User: The target is PTS sugar transporter subunit IIA from Lacticaseibacillus paracasei.

Target sequence: MIKSILFTHGKLSEGLISAVEVIGGTIPNLTTLSLTLEDNPDDVRLQLDQLINKASSTDQFLILNDIFGGTPSNQSLISAAKHPKSKIRVIAGVNLGMMLELLSSVEQFNDVDELADRCLEAGEKGIIDSSRKVRS

Starting binder: SKKKYLELIKEADEYSKELFRRILPADQRRLKKAIAEGGPDSPEAKEARENIRKLYRSFMEARASLFKFYKVVKAM

In silico complex, binder last:
């Protein structure tokens, strides 16, 4: 089973999920983690490790972070490095396009690498300068 | 490989530093304006200083997490 973790600063995860719910529904097997001013970052990373450790040996993980080089992303990479027997993909720069691809595709794939590649493609494809396309 | 991880850490650090360098001057200008308009103890100046504190905290946390990642990679 592919399990997804959305790990970001603040309320971004809640906002992304809210938008997905308006557009098309609920993403199955998705857990959120948030880093706030009130959180100890080490405690949040421990929660991430616990999610991975509770999984069966055949479970795979897609971790989506807000920003490359940010604490959620760096901590996700630490957890991935500490679980080398687990199949884990970590992607930074999450947007609604990626989340909508996840909604449509998570149950259609048995390989997290394929799912991650699809999410990346969808997220990049939806970043459009619409004004520039109509200027002449 | 360990070399690719070390390169990734460098890239992550540079991206984080660039964001800090772009945001900090904007926040400093907001503080300067708030002080000029309402004084150093105004609600607007206090908020602007708090925002700068948050920016430094977030940047230092990101750097600390990259250092921890570096230690994990070096132990590989």
């Amino acid at each position: 089973m592919i399990k997804s973790i959305l790990f970001t600063h603040g309320k971004l995860s809640e906002g992304l999920i809210s938008a997905v719910e308006v557009i098309g529904g609920t993403i199955p097997n998705l857990t959120t983690l948030s880093l706030t001013l009130e959180d100890n970052p080490d405690d949040v990373r421990l929660q991430l490790d616990q999610l991975i450790n509770k999984a069966s040996s055949t479970d795979q993980f897609l971790i989506l972070n807000d920003i490359f080089g940010g604490t959620p992303s760096n901590q996700s990479l630490i957890s991935a490095a500490k679980h080398p027997k687990s199949k884990i993909r970590v992607i930074a720069g999450v947007n609604l396009g990626m989340m909508l691809e996840l909604l449509s595709s998570v149950e259609q794939f048995n390989d997290v690498d394929e799912l991650a590649d699809r999410c990346l493609e969808a997220g990049e494809k939806g970043i459009i300068d619409s004004s520039r396309k109509v200027r002449s | 490989s360990k070399k690719k991880y070390l390169e990734l850490i460098k890239e992550a650090d540079e991206y984080s530093k660039e964001l800090f360098r772009r945001i900090l001057p904007a926040d400093q200008r907001r503080l300067k304006k708030a002080i000029a308009e309402g004084g150093p103890d105004s609600p607007e100046a206090k908020e602007a200083r708090e925002n700068i504190r948050k920016l430094y905290r977030s940047f230092m946390e990101a750097r600390a997490s990259l250092f921890k990642f570096y230690k994990v990679v070096k132990a590989m």

Reply: All structures and outcomes here are computed predictions, untested by experiment.

User: In the first round, is lysine in place of the binder's Ser58 affinity-enhancing, affinity-reducing or neutral?

Reply: Predicted to be neutral. On the second helix, serine grazes target Thr71, while lysine only brushes target Leu35, Thr36 and Leu37. Binder Arg57 also stops packing against that Leu37. The starting design remains the incumbent.

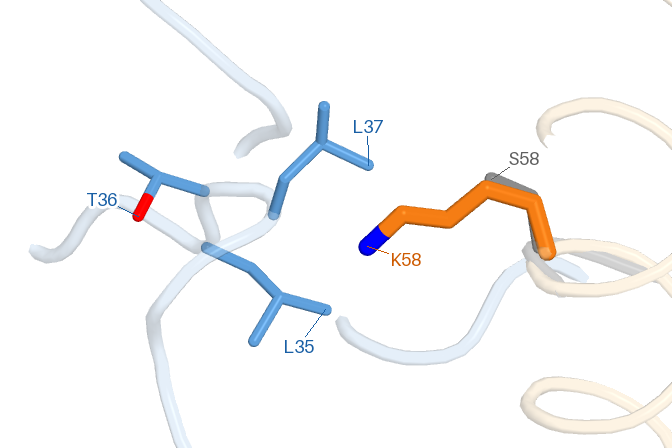
Lysine in place of Ser58 near target Leu35, Thr36 and Leu37, with the old side chain gray, the new orange and the target blue. Here and below, any dashes link polar atoms that lie close in one sampled model; the discussion ignores those that don't recur across predictions.

User: Is glutamine in place of Glu61 a downgrade from the incumbent?

Reply: No, a predicted upgrade. This second-helix glutamate hardly reaches target Leu35, Pro41 and Thr71, whereas glutamine rests against the last two. Shedding a negative charge may help near the target's acidic Glu38, Asp39 and Asp42. Gln61 is carried forward.

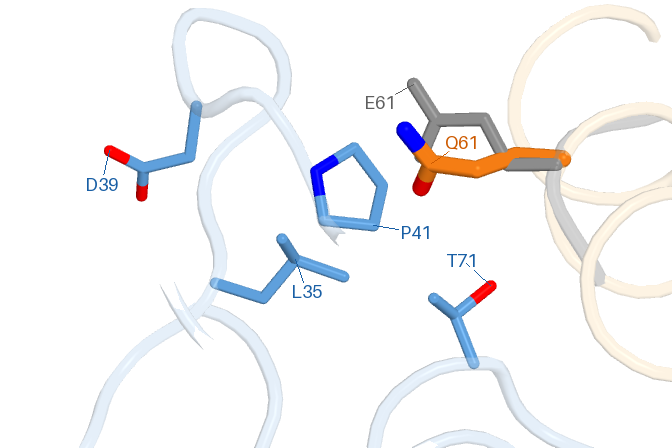
Glutamine in place of Glu61, with target Leu35, Asp39, Pro41 and Thr71.

User: How does the variant with aspartate in place of Ser16 bind?

Reply: More weakly than the incumbent, by prediction. Serine, on the first helix, skims target Gly69. Aspartate hydrogen-bonds to target Asn74 and the Thr71 backbone, but the binder sits differently, which may cost more than those bonds return. Ser16 stays.

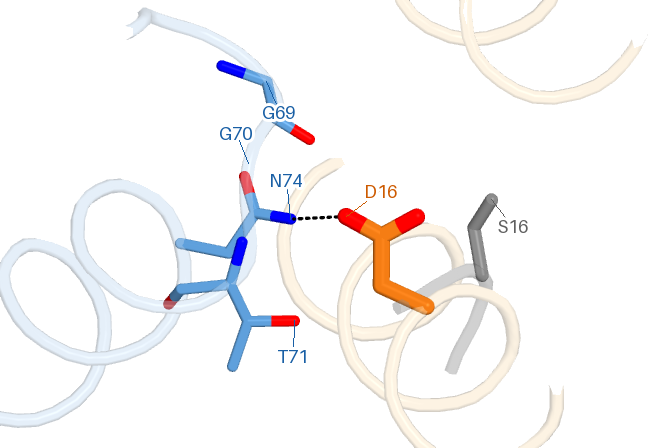
Aspartate in place of Ser16, overlaid on the variant's pose, with target Gly69, Gly70, Thr71 and Asn74.

User: Does aspartate in place of Ala62 strengthen or weaken the complex?

Reply: It is predicted to strengthen it. Alanine, on the second helix, lies against target Gly70 and bonds through its backbone to target Thr71 and Asn74. Aspartate loses the Asn74 link but adds side-chain hydrogen bonds to Thr71's backbone and hydroxyl. That threonine begins a helix, where exposed backbone amides typically welcome a carboxylate. Asp62 joins the incumbent.

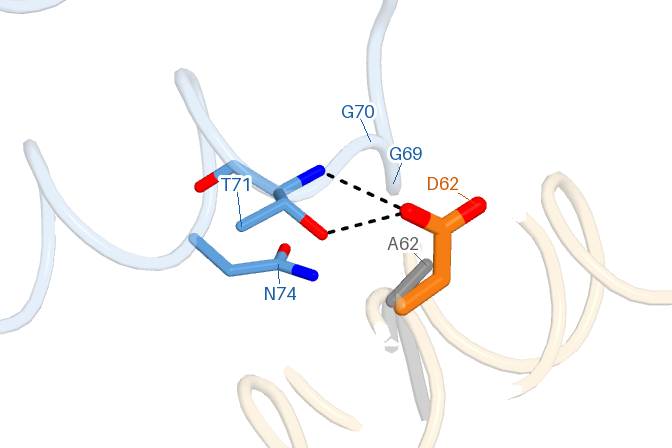
Aspartate in place of Ala62, with target Gly69, Gly70, Thr71 and Asn74.

User: Is the interaction likely to be reinforced by isoleucine in place of Tyr5, tyrosine in place of Ser58 and asparagine in place of Leu66?

Reply: No, it is predicted to be undermined. Tyr58 gains packing against target His9 and Leu37, plus a hydrogen bond to the latter's backbone. However, Ile5 loses tyrosine's contact with target Ala81, and Asn66 only grazes target Asn74, where leucine sits snugly. The losses may outweigh the gain, though no single mutation can be blamed. None is kept.

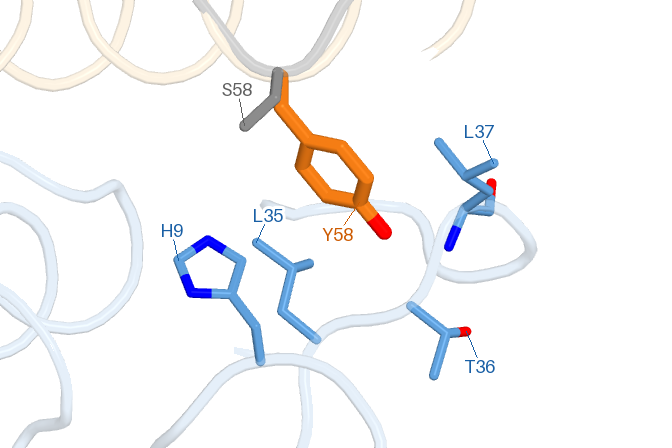
Tyrosine in place of Ser58, with target His9, Leu35, Thr36 and Leu37.

User: Does alanine in place of Lys32 favour binding or disfavour it?

Reply: Neither, the prediction suggests. Neither side chain makes lasting contact with the target from this first-helix position, so the incumbent stands.

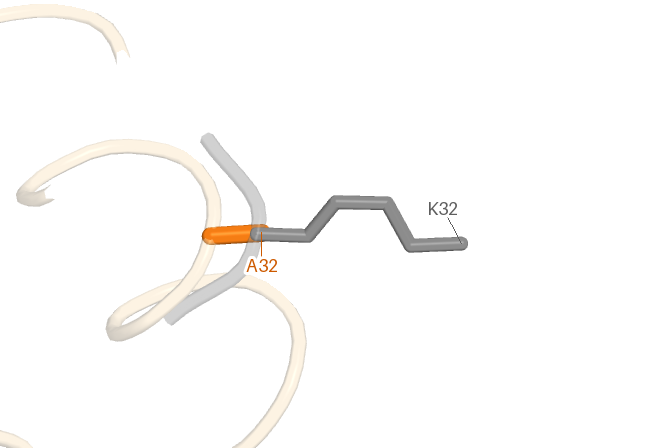
Alanine in place of Lys32, with no target residue near enough to draw.

User: How would you classify histidine in place of Ser65?

Reply: As strongly affinity-reducing, in the prediction. Serine, on the second helix, nestles against target Thr71 and hydrogen-bonds to target Asn74. Histidine trades that bond for one to target Gln75 and reaches target Pro41, while binder Tyr5 and Gln61 lose their links to target Ala81 and Thr71, respectively. The ring probably needs more room than this spot offers. Ser65 stays.

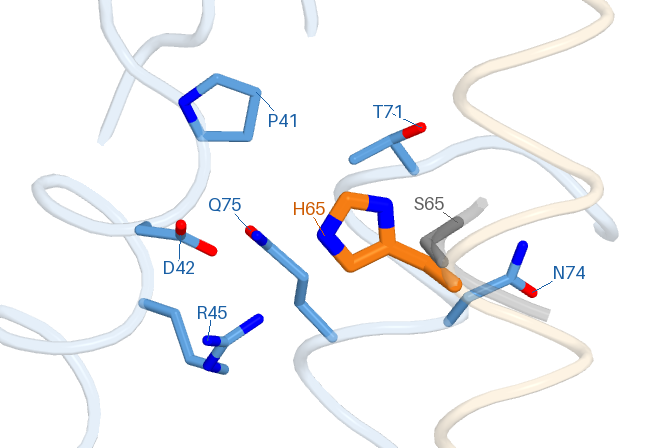
Histidine in place of Ser65, with target Pro41, Asp42, Arg45, Thr71, Asn74 and Gln75.

User: Are lysine in place of Ala12, lysine in place of Arg57 and glutamate in place of Leu66 together a downgrade?

Reply: Yes, a large predicted downgrade. The original residues lean on target Phe68, Leu37 and Asn74, respectively, but the variant cannot be placed reliably, so its contacts are unknown. Putting charges at formerly nonpolar contacts is a plausible cause. The incumbent is unchanged.

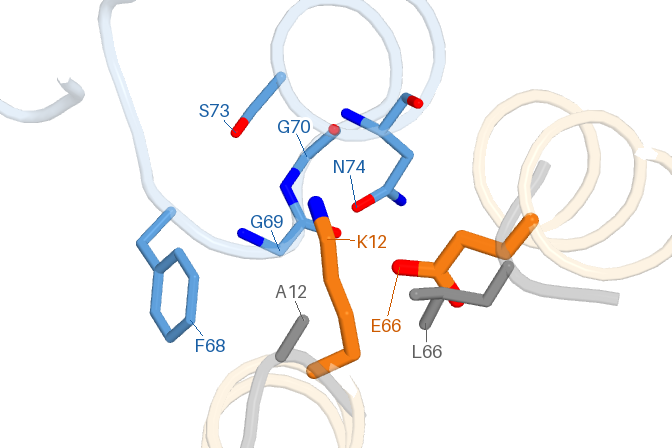
Lysine in place of Ala12 and glutamate in place of Leu66, overlaid on the incumbent's pose, with target Phe68, Gly69, Gly70, Ser73 and Asn74.

User: How does the variant with methionine in place of Glu11 compare?

Reply: It is expected to bind much as the incumbent does. Both first-helix side chains lie against target Phe68, and glutamate's carbon stem may already supply what the ring needs. Glu11 stays.

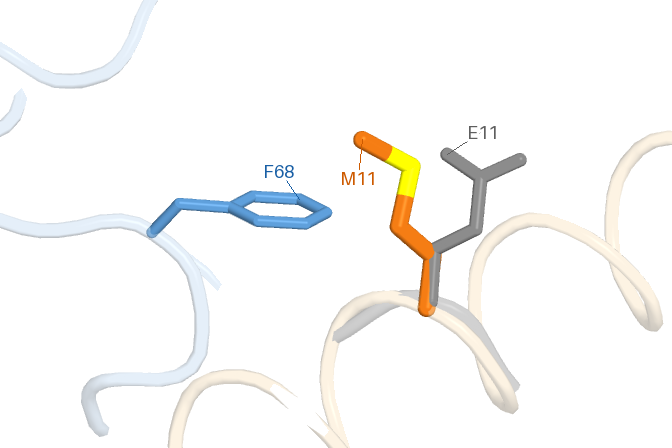
Methionine in place of Glu11, beside target Phe68.

User: Do phenylalanine in place of Tyr15, isoleucine in place of Gln61 and alanine in place of Val72 strengthen or weaken the complex?

Reply: They are predicted to weaken it. Phe15 keeps target Phe68 but loses target Ile67. Ile61 packs against target Pro41 and Thr71 without Gln61's backbone bond to the threonine. Ala72 thins an already faint contact around target Ile78. Their separate effects are unclear, and all are dropped.

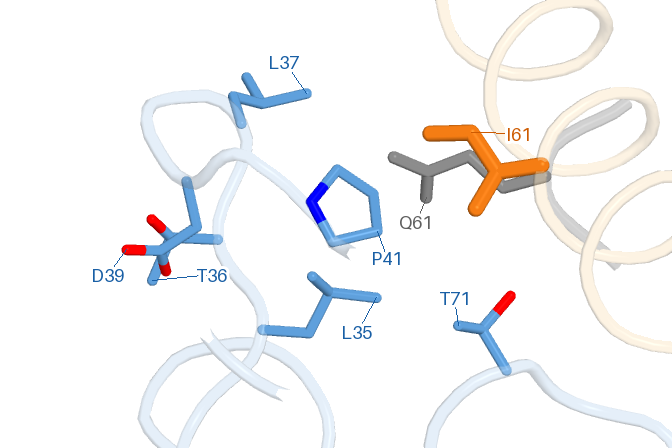
Isoleucine in place of Gln61, with target Leu35, Thr36, Leu37, Asp39, Pro41 and Thr71.

User: Would aspartate in place of Leu19, arginine in place of Gln61 and tyrosine in place of Val72 reinforce the interaction?

Reply: No, it is predicted to be left about as is. Arg61 hydrogen-bonds to the target backbone at Thr36, Leu37 and Asp39, and Tyr72 settles against target Ala81 and Lys82. Meanwhile, Asp19 and binder Tyr15 stop packing against target Ile67, and binder Arg57 against target Leu37. Gains and losses may cancel. The incumbent stands.

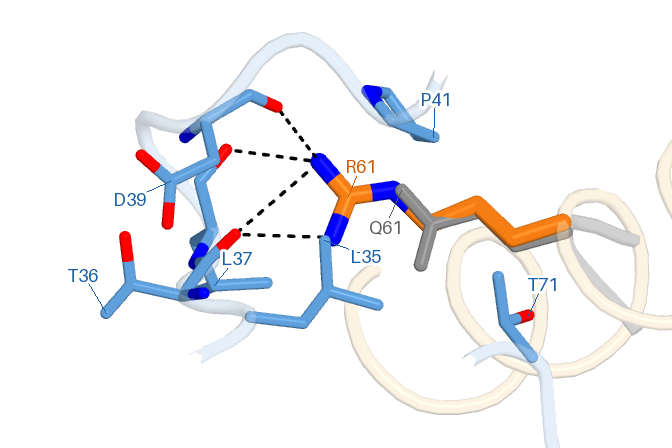
Arginine in place of Gln61, with target Leu35, Thr36, Leu37, Asp39, Pro41 and Thr71.

User: Does asparagine in place of Asp62 favour binding?

Reply: The prediction disfavours it. Despite its similar shape, asparagine gives up aspartate's bonds to target Thr71 and bonds to the target's Gly69 backbone instead. Binder Gln61 also moves its bonding from target Thr71 to Thr36 and Asp39. The carboxylate seems to matter, and Asp62 stays.

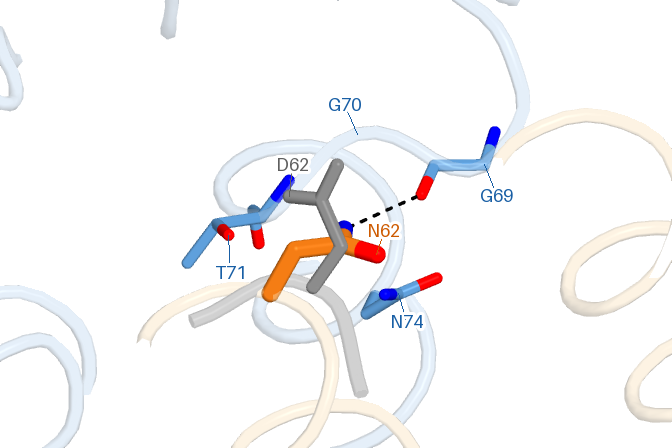
Asparagine in place of Asp62, with target Gly69, Gly70, Thr71 and Asn74.

User: How would you classify isoleucine in place of Leu8?

Reply: Neutral, as modelled. Leucine, on the first helix, touches target Phe68 and Leu77. Isoleucine keeps only Phe68, which apparently suffices. Leu8 is retained.

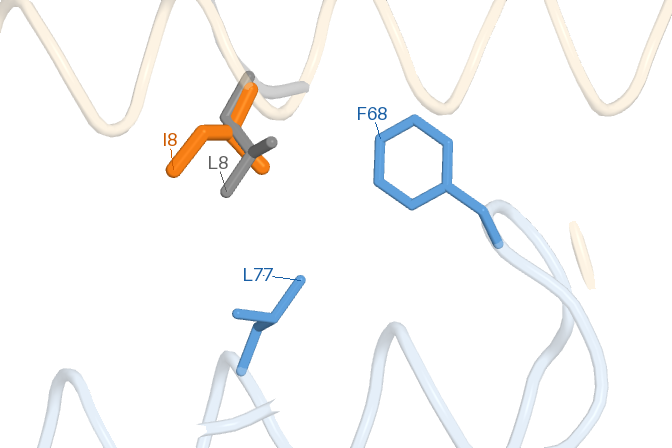
Isoleucine in place of Leu8, with target Phe68 and Leu77.

User: Is valine in place of Glu11 a downgrade?

Reply: No, essentially a lateral move in the prediction. Valine still meets target Phe68, though binder Tyr15 slips off target Ile67. As with methionine, a nonpolar side chain brings no evident benefit here, so Glu11 stays.

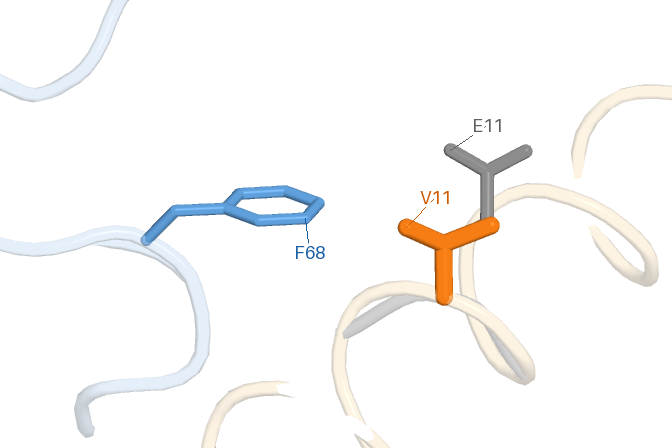
Valine in place of Glu11, beside target Phe68.

User: How does the variant with glycine in place of Asp62 bind?

Reply: It is predicted to bind more weakly. Glycine's backbone bonds to target Thr71 and Asn74, but the side-chain bonds and the packing against target Gly70 vanish. Glycine also tends to loosen helices. Asp62 stays.

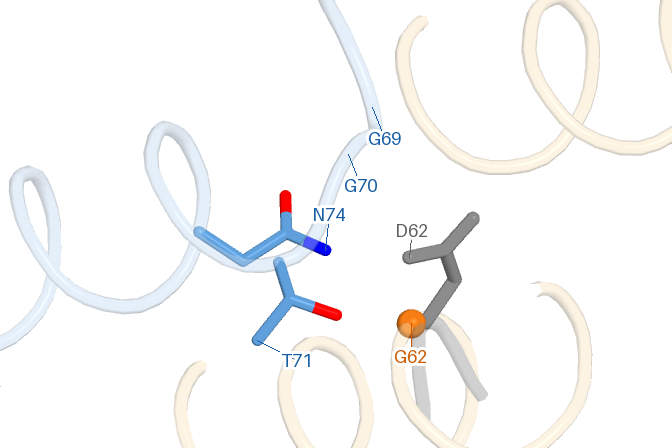
Glycine in place of Asp62, with target Gly69, Gly70, Thr71 and Asn74.

User: Do leucine in place of Ala12, glycine in place of Pro25 and leucine in place of Phe69 strengthen or weaken the complex?

Reply: They are predicted to strengthen it. Ala12 touches only target Phe68, while Leu12 also reaches target Gly69 and Leu77. Binder Leu69 preserves phenylalanine's contacts with target Leu77 and Ile78, and position 25 stays clear of the target. Fuller hydrophobic packing may explain the gain, but no mutation is tested alone. All three are kept.

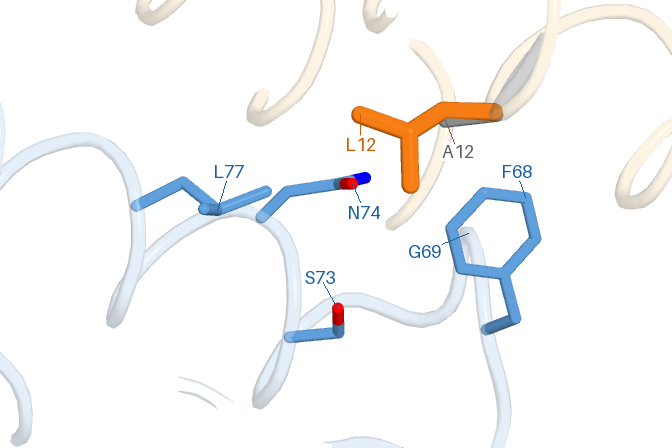
Leucine in place of Ala12, with target Phe68, Gly69, Ser73, Asn74 and Leu77.

User: Which design is best overall?

Reply: This latest incumbent, carrying Leu12, Gly25, Gln61, Asp62 and Leu69, is predicted to bind far better than the start.

Final binder: SKKKYLELIKELDEYSKELFRRILGADQRRLKKAIAEGGPDSPEAKEARENIRKLYRSFMQDRASLFKLYKVVKAM

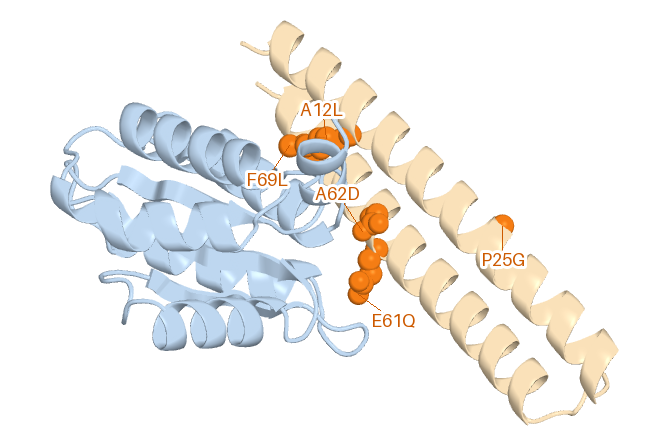
The final complex, with the target pale blue, the binder pale orange and the mutated side chains as orange spheres.

User: What does this target want from a binder?

Reply: The predictions favour nonpolar cover for target Ile67, Phe68, Leu77 and Ile78, supplied by binder Leu8, Leu12, Tyr15, Leu19 and Leu69. Beside that patch, they favour a polar group around target Thr71 and Asn74: glutamine over glutamate at binder position 61, aspartate over alanine, asparagine or glycine at 62, and a small serine at 65. At the edges, binder Arg57 holds target Leu37, and binder Lys68 pairs with target Asp42. Binder positions 11 and 32 appear tolerant.

The predictions argue against bulk at 65, aspartate at 16 and, less certainly, charge at 12 or polar replacements for Leu66. New hydrogen bonds alone do not ensure better predicted binding when existing contacts are disturbed.